Side-chain swaps in a minibinder against elongation factor Ts

The target is bacterial elongation factor Ts: MAAATSDDIKRLREETSCGVIDCKKALEEAKGDFNKAKEFLRKRGLEMAAKKSDRAVKEGRVETYIHTGNKIGVLVEVNCETDFVARNEDFCRFSREVAMHIAAMAPENVPALLQQLFVREPGKSIQDLLNELVAKIGENIVVSRFMRFKVGE

The starting binder is: GEEEEEREERFERAKEAARRQIEEQAEEEGLSEEEVQEMIQIVYEILAYAEFYGEEEEEEEEEQ

Predicted structure:
Amino acid sequence: MAAATSDDIKRLREETSCGVIDCKKALEEAKGDFNKAKEFLRKRGLEMAAKKSDRAVKEGRVETYIHTGNKIGVLVEVNCETDFVARNEDFCRFSREVAMHIAAMAPENVPALLQQLFVREPGKSIQDLLNELVAKIGENIVVSRFMRFKVGE
Amino acid sequence: GEEEEEREERFERAKEAARRQIEEQAEEEGLSEEEVQEMIQIVYEILAYAEFYGEEEEEEEEEQ
């Protein structure tokens, strides 16, 4: 039985947004290696998201971000299966963070956006964050489209 | 304390990683040096905002 400390579990929960049980199992499987536990959870989230990726998404929200100075603005549509998830705090936070990320990194399109490293946690791509959210919420979630305006373009 | 130092190290790592990502994007897309610097500044401003916002959420949760 691999040892998992309370401090490591707390940190892993904070960094991955996974539940206590999953974080403990990941640390045990990684034999206490924190970075290996994070990678295990990342791969699990990818697998879980893949199982849901063909589900129709009919609900969601349009999120907006206007950067300070009002020279850059973003609209992004993030979809999910139910209206309950569309109002969920984690879903809304993800949508806001994606909008801010688009403002910063100016991805050309959604595939490019998904491959970009998240500005707040550059060890994870936007796709990784999406997979984690899908695993946590249990519904298919898709970033459908976005527009980025910059004054003078 | 130790948590604040860890947060500052994450903040600095995020800034460095964003700069590298922007420089790679610039090479691939042919971005001008001026555009690169604008993107870097925007990233730094967004990272500073997110750090402040995260601290506000922690204070509200403690009151509960």
């Amino acid at each position: 039985m691999a040892a998992a400390t309370s401090d490591d579990i707390k940190r892993l929960r904070e960094e991955t947004s996974c539940g206590v049980i999953d974080c403990k199992k990941a640390l045990e499987e990684a034999k206490g290696d924190f970075n290996k536990a994070k990678e295990f959870l990342r791969k699990r989230g990818l697998e879980m998201a893949a199982k849901k990726s063909d589900r129709a998404v009919k609900e969601g929200r349009v999120e907006t971000y206007i950067h300070t100075g009002n020279k850059i603005g973003v609209l992004v549509e993030v979809n999910c299966e139910t209206d309950f998830v569309a109002r969920n705090e984690d879903f809304c936070r993800f949508s806001r963070e994606v909008a801010m990320h688009i403002a910063a990194m100016a991805p050309e399109n959604v595939p490019a956006l998904l491959q970009q490293l998240f500005v707040r946690e550059p060890g994870k791509s936007i796709q990784d964050l999406l997979n984690e959210l899908v695993a946590k919420i249990g519904e298919n979630i898709v970033v459908s489209r976005f527009m980025r305006f910059k004054v003078g373009e | 304390g130790e948590e604040e130092e860890e947060r500052e190290e994450r903040f600095e790592r995020a800034k460095e990683a964003a700069r590298r990502q922007i420089e790679e994007q610039a090479e691939e897309e042919g971005l001008s040096e001026e555009e690169v610097q604008e993107m870097i500044q925007i990233v730094y401003e967004i990272l500073a905002y997110a750090e402040f916002y995260g601290e506000e959420e922690e204070e509200e949760e403690e009151e509960q």

All structures here are computed models, and every binding outcome is a prediction rather than a measurement.

Q: True or false: swapping binder E45 for serine, E45S, loosens predicted binding relative to the starting design.

A: True, so the start remains the baseline, the best design so far. E45, in the binder's second helix, hydrogen-bonds to target H67 and rests against it. The variant has no reliable pose, but serine is plausibly too short to do the same.

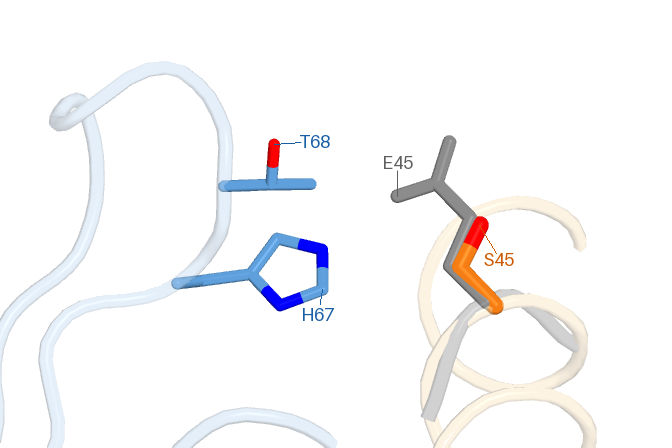
E45S is overlaid on the earlier pose, with the old side chain gray, the new one orange and target H67 and T68 blue. In every panel, a dashed line is a polar contact in that particular model; only those that persist from model to model count as bonds in the text.

Q: Does Q21F lose or gain predicted affinity against the baseline?

A: It loses a great deal. Q21, in the binder's first helix, lies against target M105 and L117 and hydrogen-bonds to the L117 backbone. A phenylalanine side chain cannot make that bond, which may be why no convincing complex emerges.

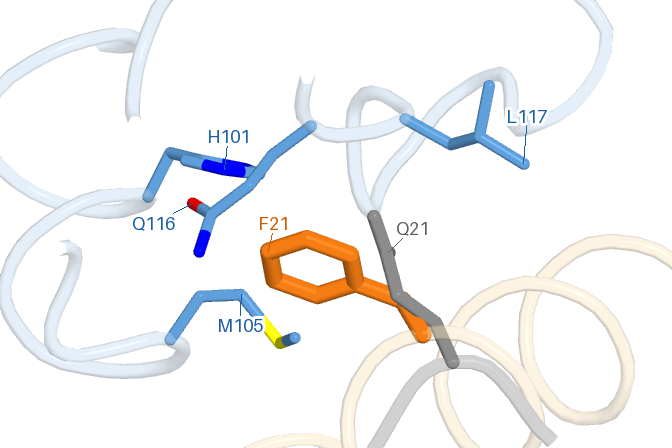
Q21F is overlaid on the earlier pose near target M105, Q116 and L117.

Q: Could E38K boost affinity for the target?

A: No, it reduces predicted binding. E38, in the binder's second helix, forms a salt bridge with target K150. The variant's placement is uncertain, but lysine probably turns that attraction into repulsion.

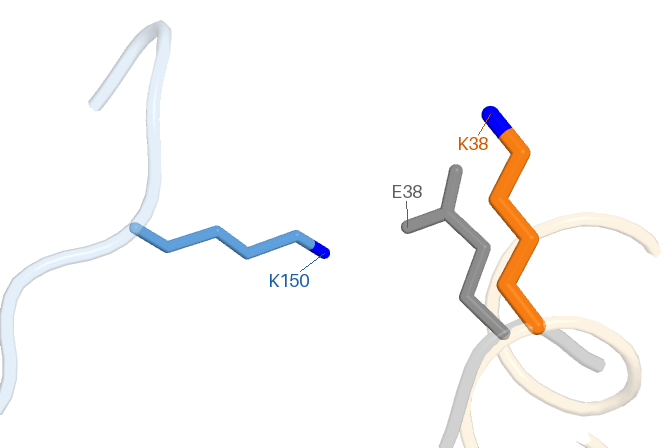
E38K is shown with target K150.

Q: Explain whether I46M gains or loses affinity.

A: Predicted affinity falls sharply. Binder I46 nestles among target Y65, H67, M100 and A104. Methionine is also hydrophobic but yields no dependable pose, suggesting that isoleucine's compact, branched shape matters.

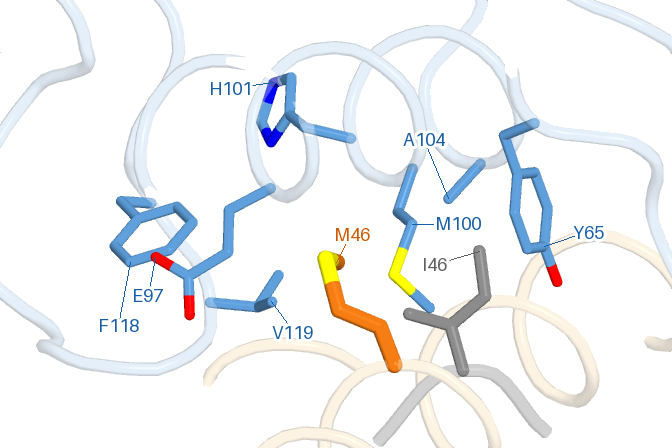
I46M appears among target residues including Y65, M100 and A104.

Q: True or false: A50T is predicted to bind less tightly than the baseline.

A: False; the two are roughly equal, and alanine stays. Either side chain leans on target R120, so a little extra bulk seems tolerable here.

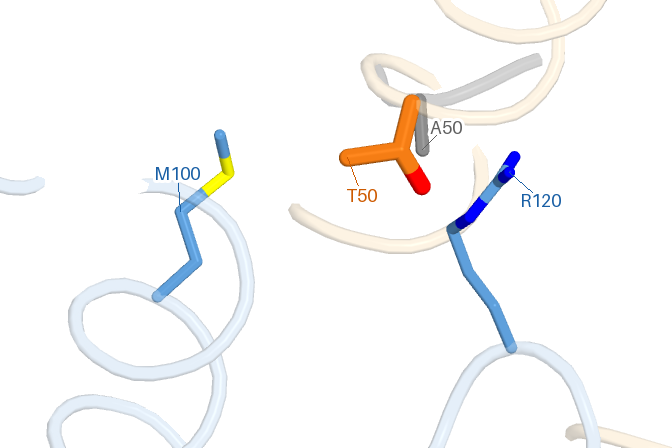
A50T is shown with target M100 and R120.

Q: Can you tell whether Y53F loses or gains affinity?

A: Neither is predicted, and tyrosine stays. Neither ring touches the target consistently, so the hydroxyl appears dispensable. Binder I46 loses contact with target A104 at no evident cost.

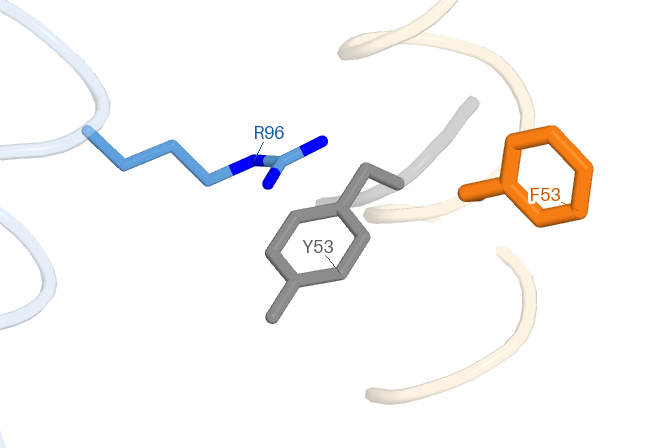
Y53F is shown with target R96.

Q: Could I42D strengthen binding?

A: Yes, predicted binding improves, making this the new baseline. Binder I42 sits against target H67, I72 and A104. Aspartate keeps the I72 contact and adds a salt bridge to target K150, a likely source of the gain.

Elsewhere, binder V43 meets target M105, binder I46 reaches target A103, and binder E51 pairs with target R120. Binder Q25 and E45 lose their hydrogen bonds to target M105 and H67, respectively, and binder M39 leaves M105.

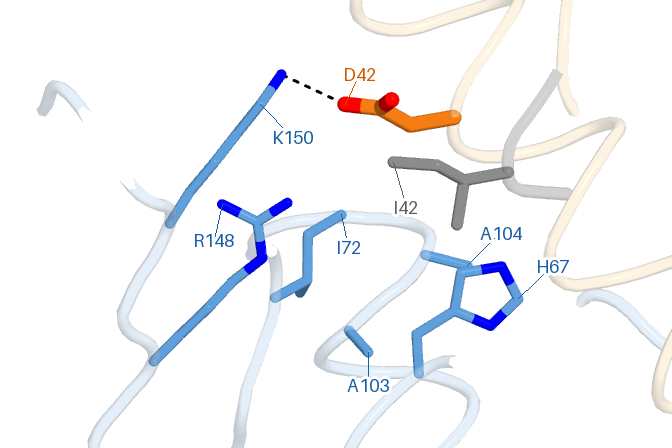
I42D appears among target residues including H67, I72 and K150.

Q: Explain whether A18W/E45H/A50W gains or loses affinity.

A: It loses heavily in the prediction. In the baseline, binder A18 and E45 only graze target M105 and H67, respectively, while binder A50 rests on target M100. The variant cannot be placed reliably. Tryptophans may crowd the alanine sites, but no swap can be blamed individually.

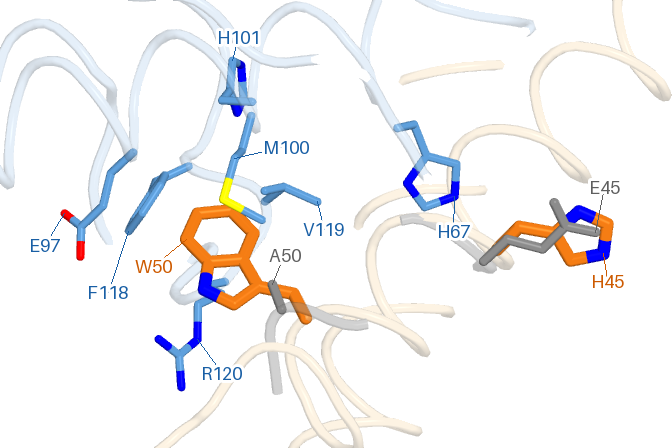
A50W and E45H appear with target residues including H67, M100 and R120.

Q: True or false: M39R is predicted to bind less tightly than the baseline.

A: False; modelled binding tightens, and M39R is carried forward with I42D. Binder M39 has no stable target partner, and arginine merely brushes target A106. Binder Q25 regains its hydrogen bond to the target M105 backbone, and binder E29 settles against target E108. Arginine's own contact explains little, so the benefit may be indirect.

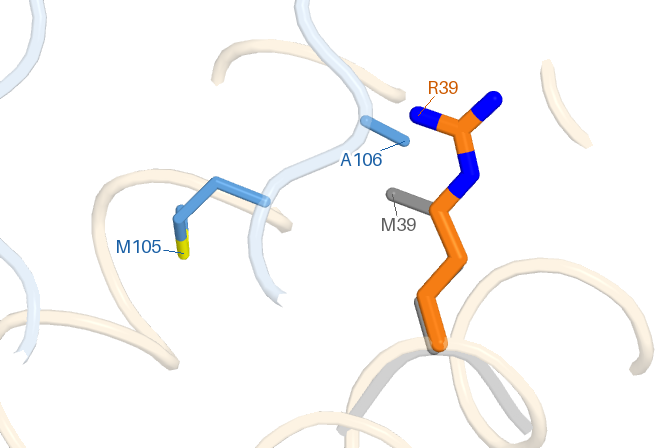
M39R is shown with target M105 and A106.

Q: Does E45K lose or gain affinity?

A: It loses predicted affinity. Both side chains only skim target H67, so the contacts do not explain the drop. This position may favor a negative charge.

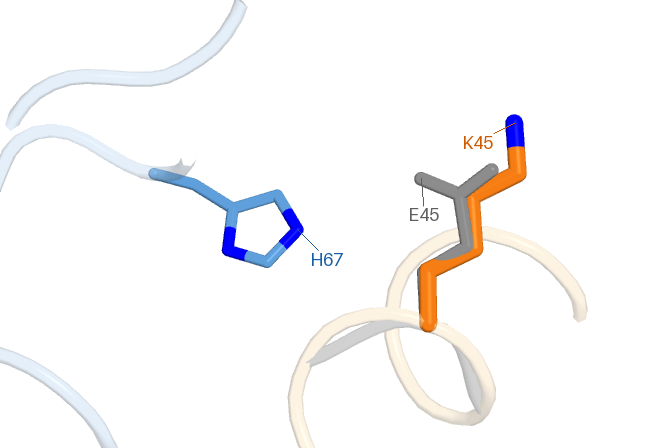
E45K is shown with target H67.

Q: Could E57G boost binding?

A: No, predicted binding stays level, and the swap is dropped. Neither residue at this position, late in the binder's second helix, holds a contact with the target.

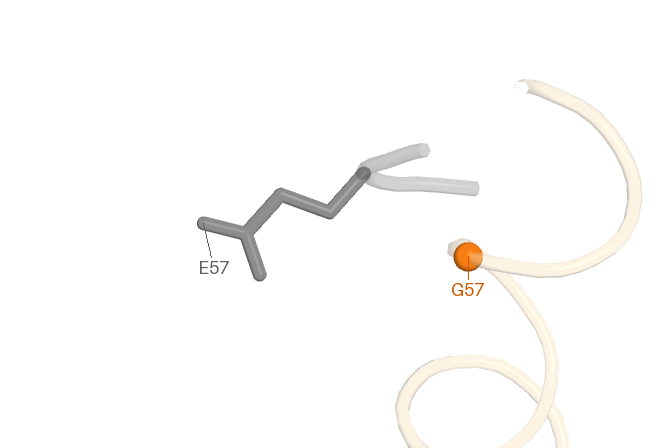
E57G is shown with the old binder overlaid on the new pose and no target residue close enough to draw.

Q: Explain whether E45Q/I46W/Y49F gains or loses affinity.

A: The predicted loss is large. In the baseline, binder I46 fits against target H67, M100, A103 and A104, binder Y49 lies on target H67 and T68, and binder E45 grazes H67. No trustworthy pose results. Tryptophan may overfill the I46 site, though this step cannot separate the swaps.

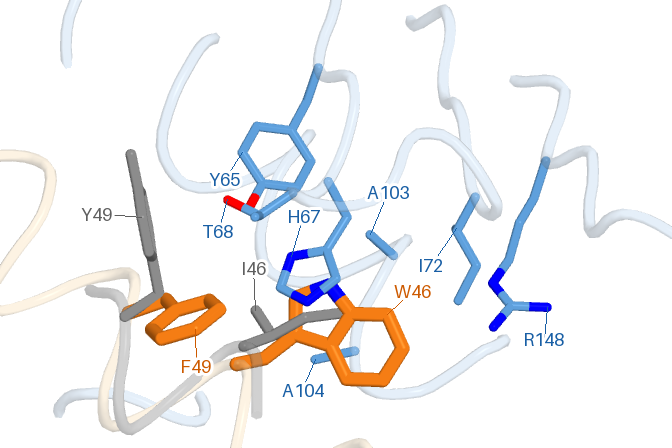
I46W and Y49F appear with target residues including H67, T68 and A104.

Q: True or false: E38D is predicted to bind less tightly than the baseline.

A: False; they are about even, and glutamate stays. The shorter aspartate gives up the salt bridge and hardly reaches target K150. Binder E29 and A50 also stop resting on target E108 and R120, respectively. Perhaps binder D42, which also pairs with K150, makes this bridge expendable.

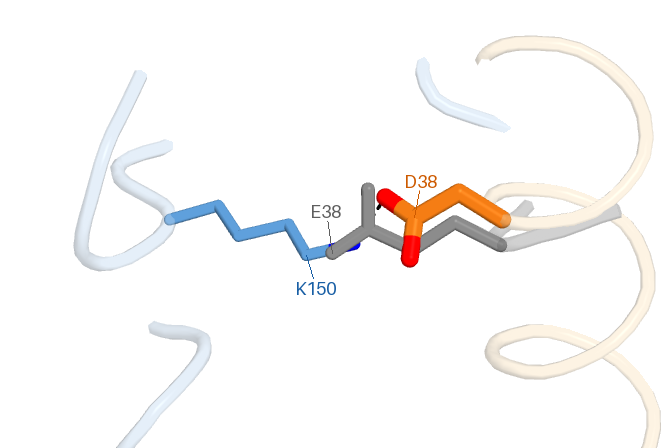
E38D is shown with target K150.

Q: Can you tell whether L47K loses or gains affinity?

A: Predicted affinity drops steeply. Binder L47 presses against V119 and R120 in a target loop. The variant finds no clear pose, plausibly because lysine brings a positive charge beside a hydrophobic valine and a positive arginine.

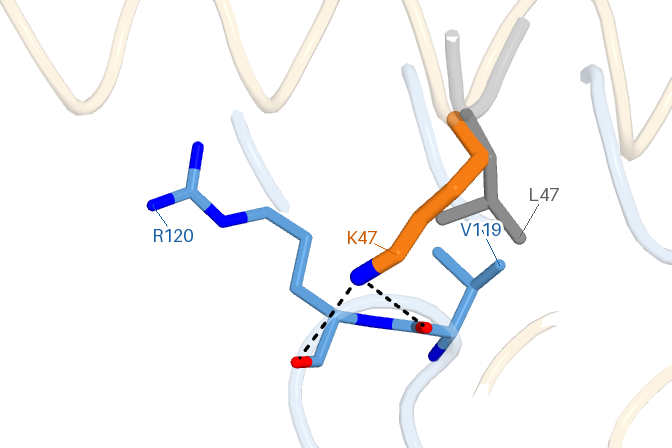
L47K is shown with target V119 and R120.

Q: Could E45D/I46V/Y49I strengthen binding?

A: No, it greatly reduces predicted binding. Valine keeps target M100 and A104 but loses H67 and A103. Binder position 49 shifts from target H67 and T68 to M100, and position 45 from H67 to T68. Among other shifts, binder D42 gains a hydrogen bond to H67. Thinner packing around that histidine may contribute to the loss, but no swap is isolated.

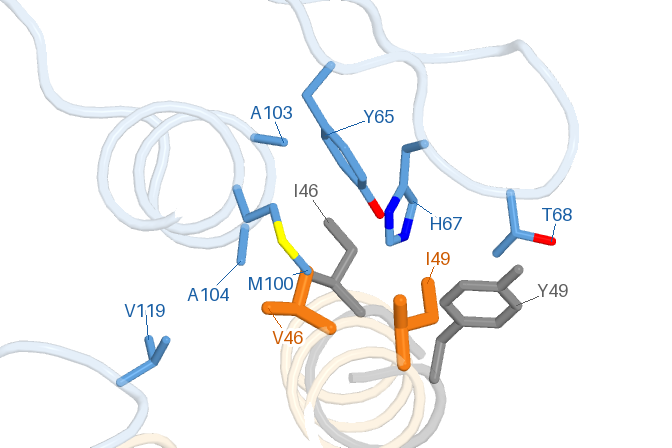
I46V and Y49I appear with target residues including H67, T68 and M100.

Q: Explain whether A50Y gains or loses affinity.

A: It loses predicted affinity. Tyrosine keeps alanine's contact with target R120 and adds M100, but binder L47 loses its hold on R120. The large ring may disturb its neighbor's fit.

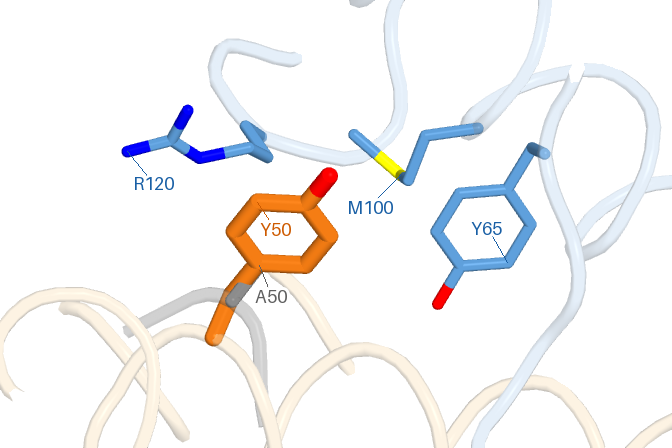
A50Y is shown with target Y65, M100 and R120.

Q: True or false: A14L/E16A/E58Q is predicted to bind less tightly than the baseline.

A: False; modelled binding is tighter, and all three swaps are kept. Binder A14 touches target P122, while the longer leucine also reaches R120. Binder R10 gains a hydrogen bond to the R120 backbone, despite their like charges, and binder I22 meets target M105. Binder positions 16 and 58 make no lasting target contact before or after. Leucine is a plausible contributor, but removing negative charges could also matter.

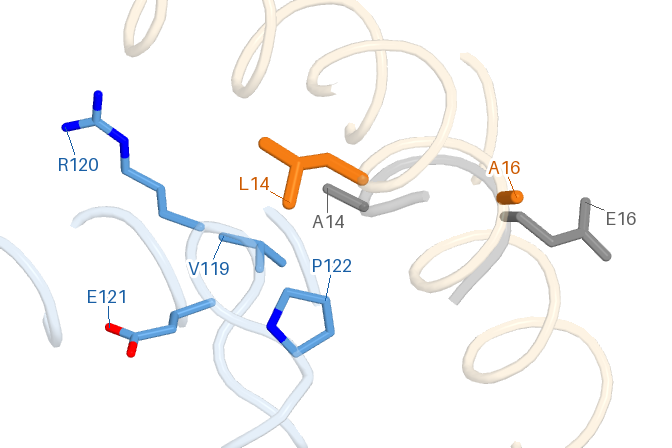
A14L and E16A appear with target V119, R120, E121 and P122.

Q: Does A17I lose or gain affinity?

A: Neither is predicted, so alanine stays. Both residues lie against target P122, and binder R39 draws closer to target A106 without clear benefit.

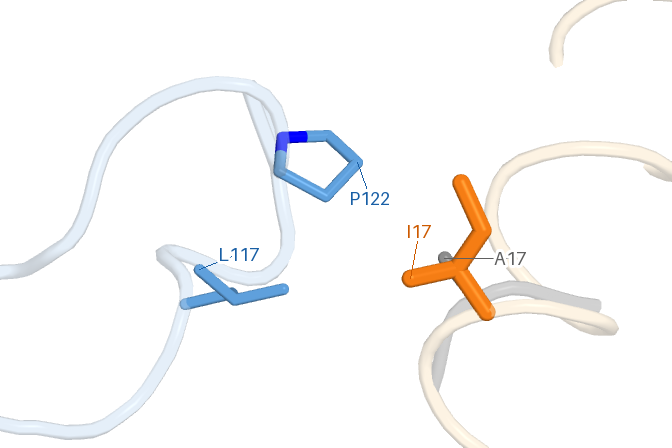
A17I is shown with target L117 and P122.

Q: Could I22M boost binding?

A: No, predicted binding stays level, and isoleucine remains. Either residue contacts target M105. Binder Q21 now touches target Q116, and binder Q25 adds hydrogen bonds to Q116 and the target A106 backbone, so extra contacts need not mean a better design.

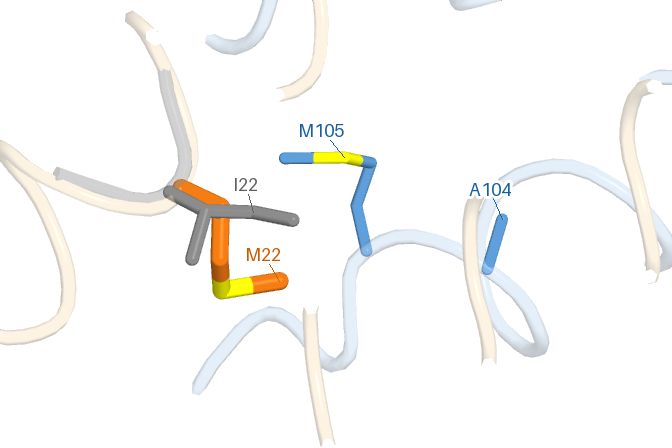
I22M is shown with target A104 and M105.

The best design carries A14L/E16A/M39R/I42D/E58Q and is predicted to bind far better than the start, with a confidently modelled interface: GEEEEEREERFERLKAAARRQIEEQAEEEGLSEEEVQERIQDVYEILAYAEFYGEEEQEEEEEQ

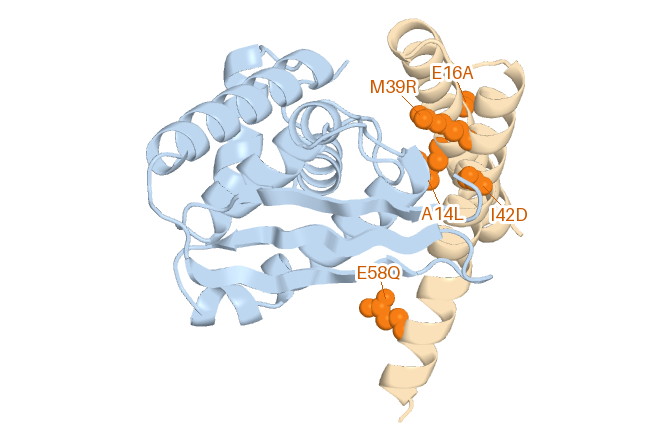
The final complex shows the target in pale blue and the binder in pale orange, with side chains changed from the start as orange spheres.

The predictions favor a binder with a closely fitted hydrophobic center: isoleucine at 46 against target H67, M100, A103 and A104, leucine at 47 against target V119, and a small residue at 50 beside target R120. Around it, they favor glutamine at 21 for the target L117 backbone, acidic residues at 38 and 42 near target K150, and glutamate at 45 by target H67. Arginine at 39 helps, perhaps indirectly, and leucine at 14, against target R120 and P122, belongs to a favorable combination.

They disfavor lysine at binder positions 38, 45 and 47, serine at 45, phenylalanine at 21 and a large ring at 50. Every variant that replaces I46, alone or with other swaps, fares far worse, while the swaps tried at 17, 22, 53 and 57 make little predicted difference.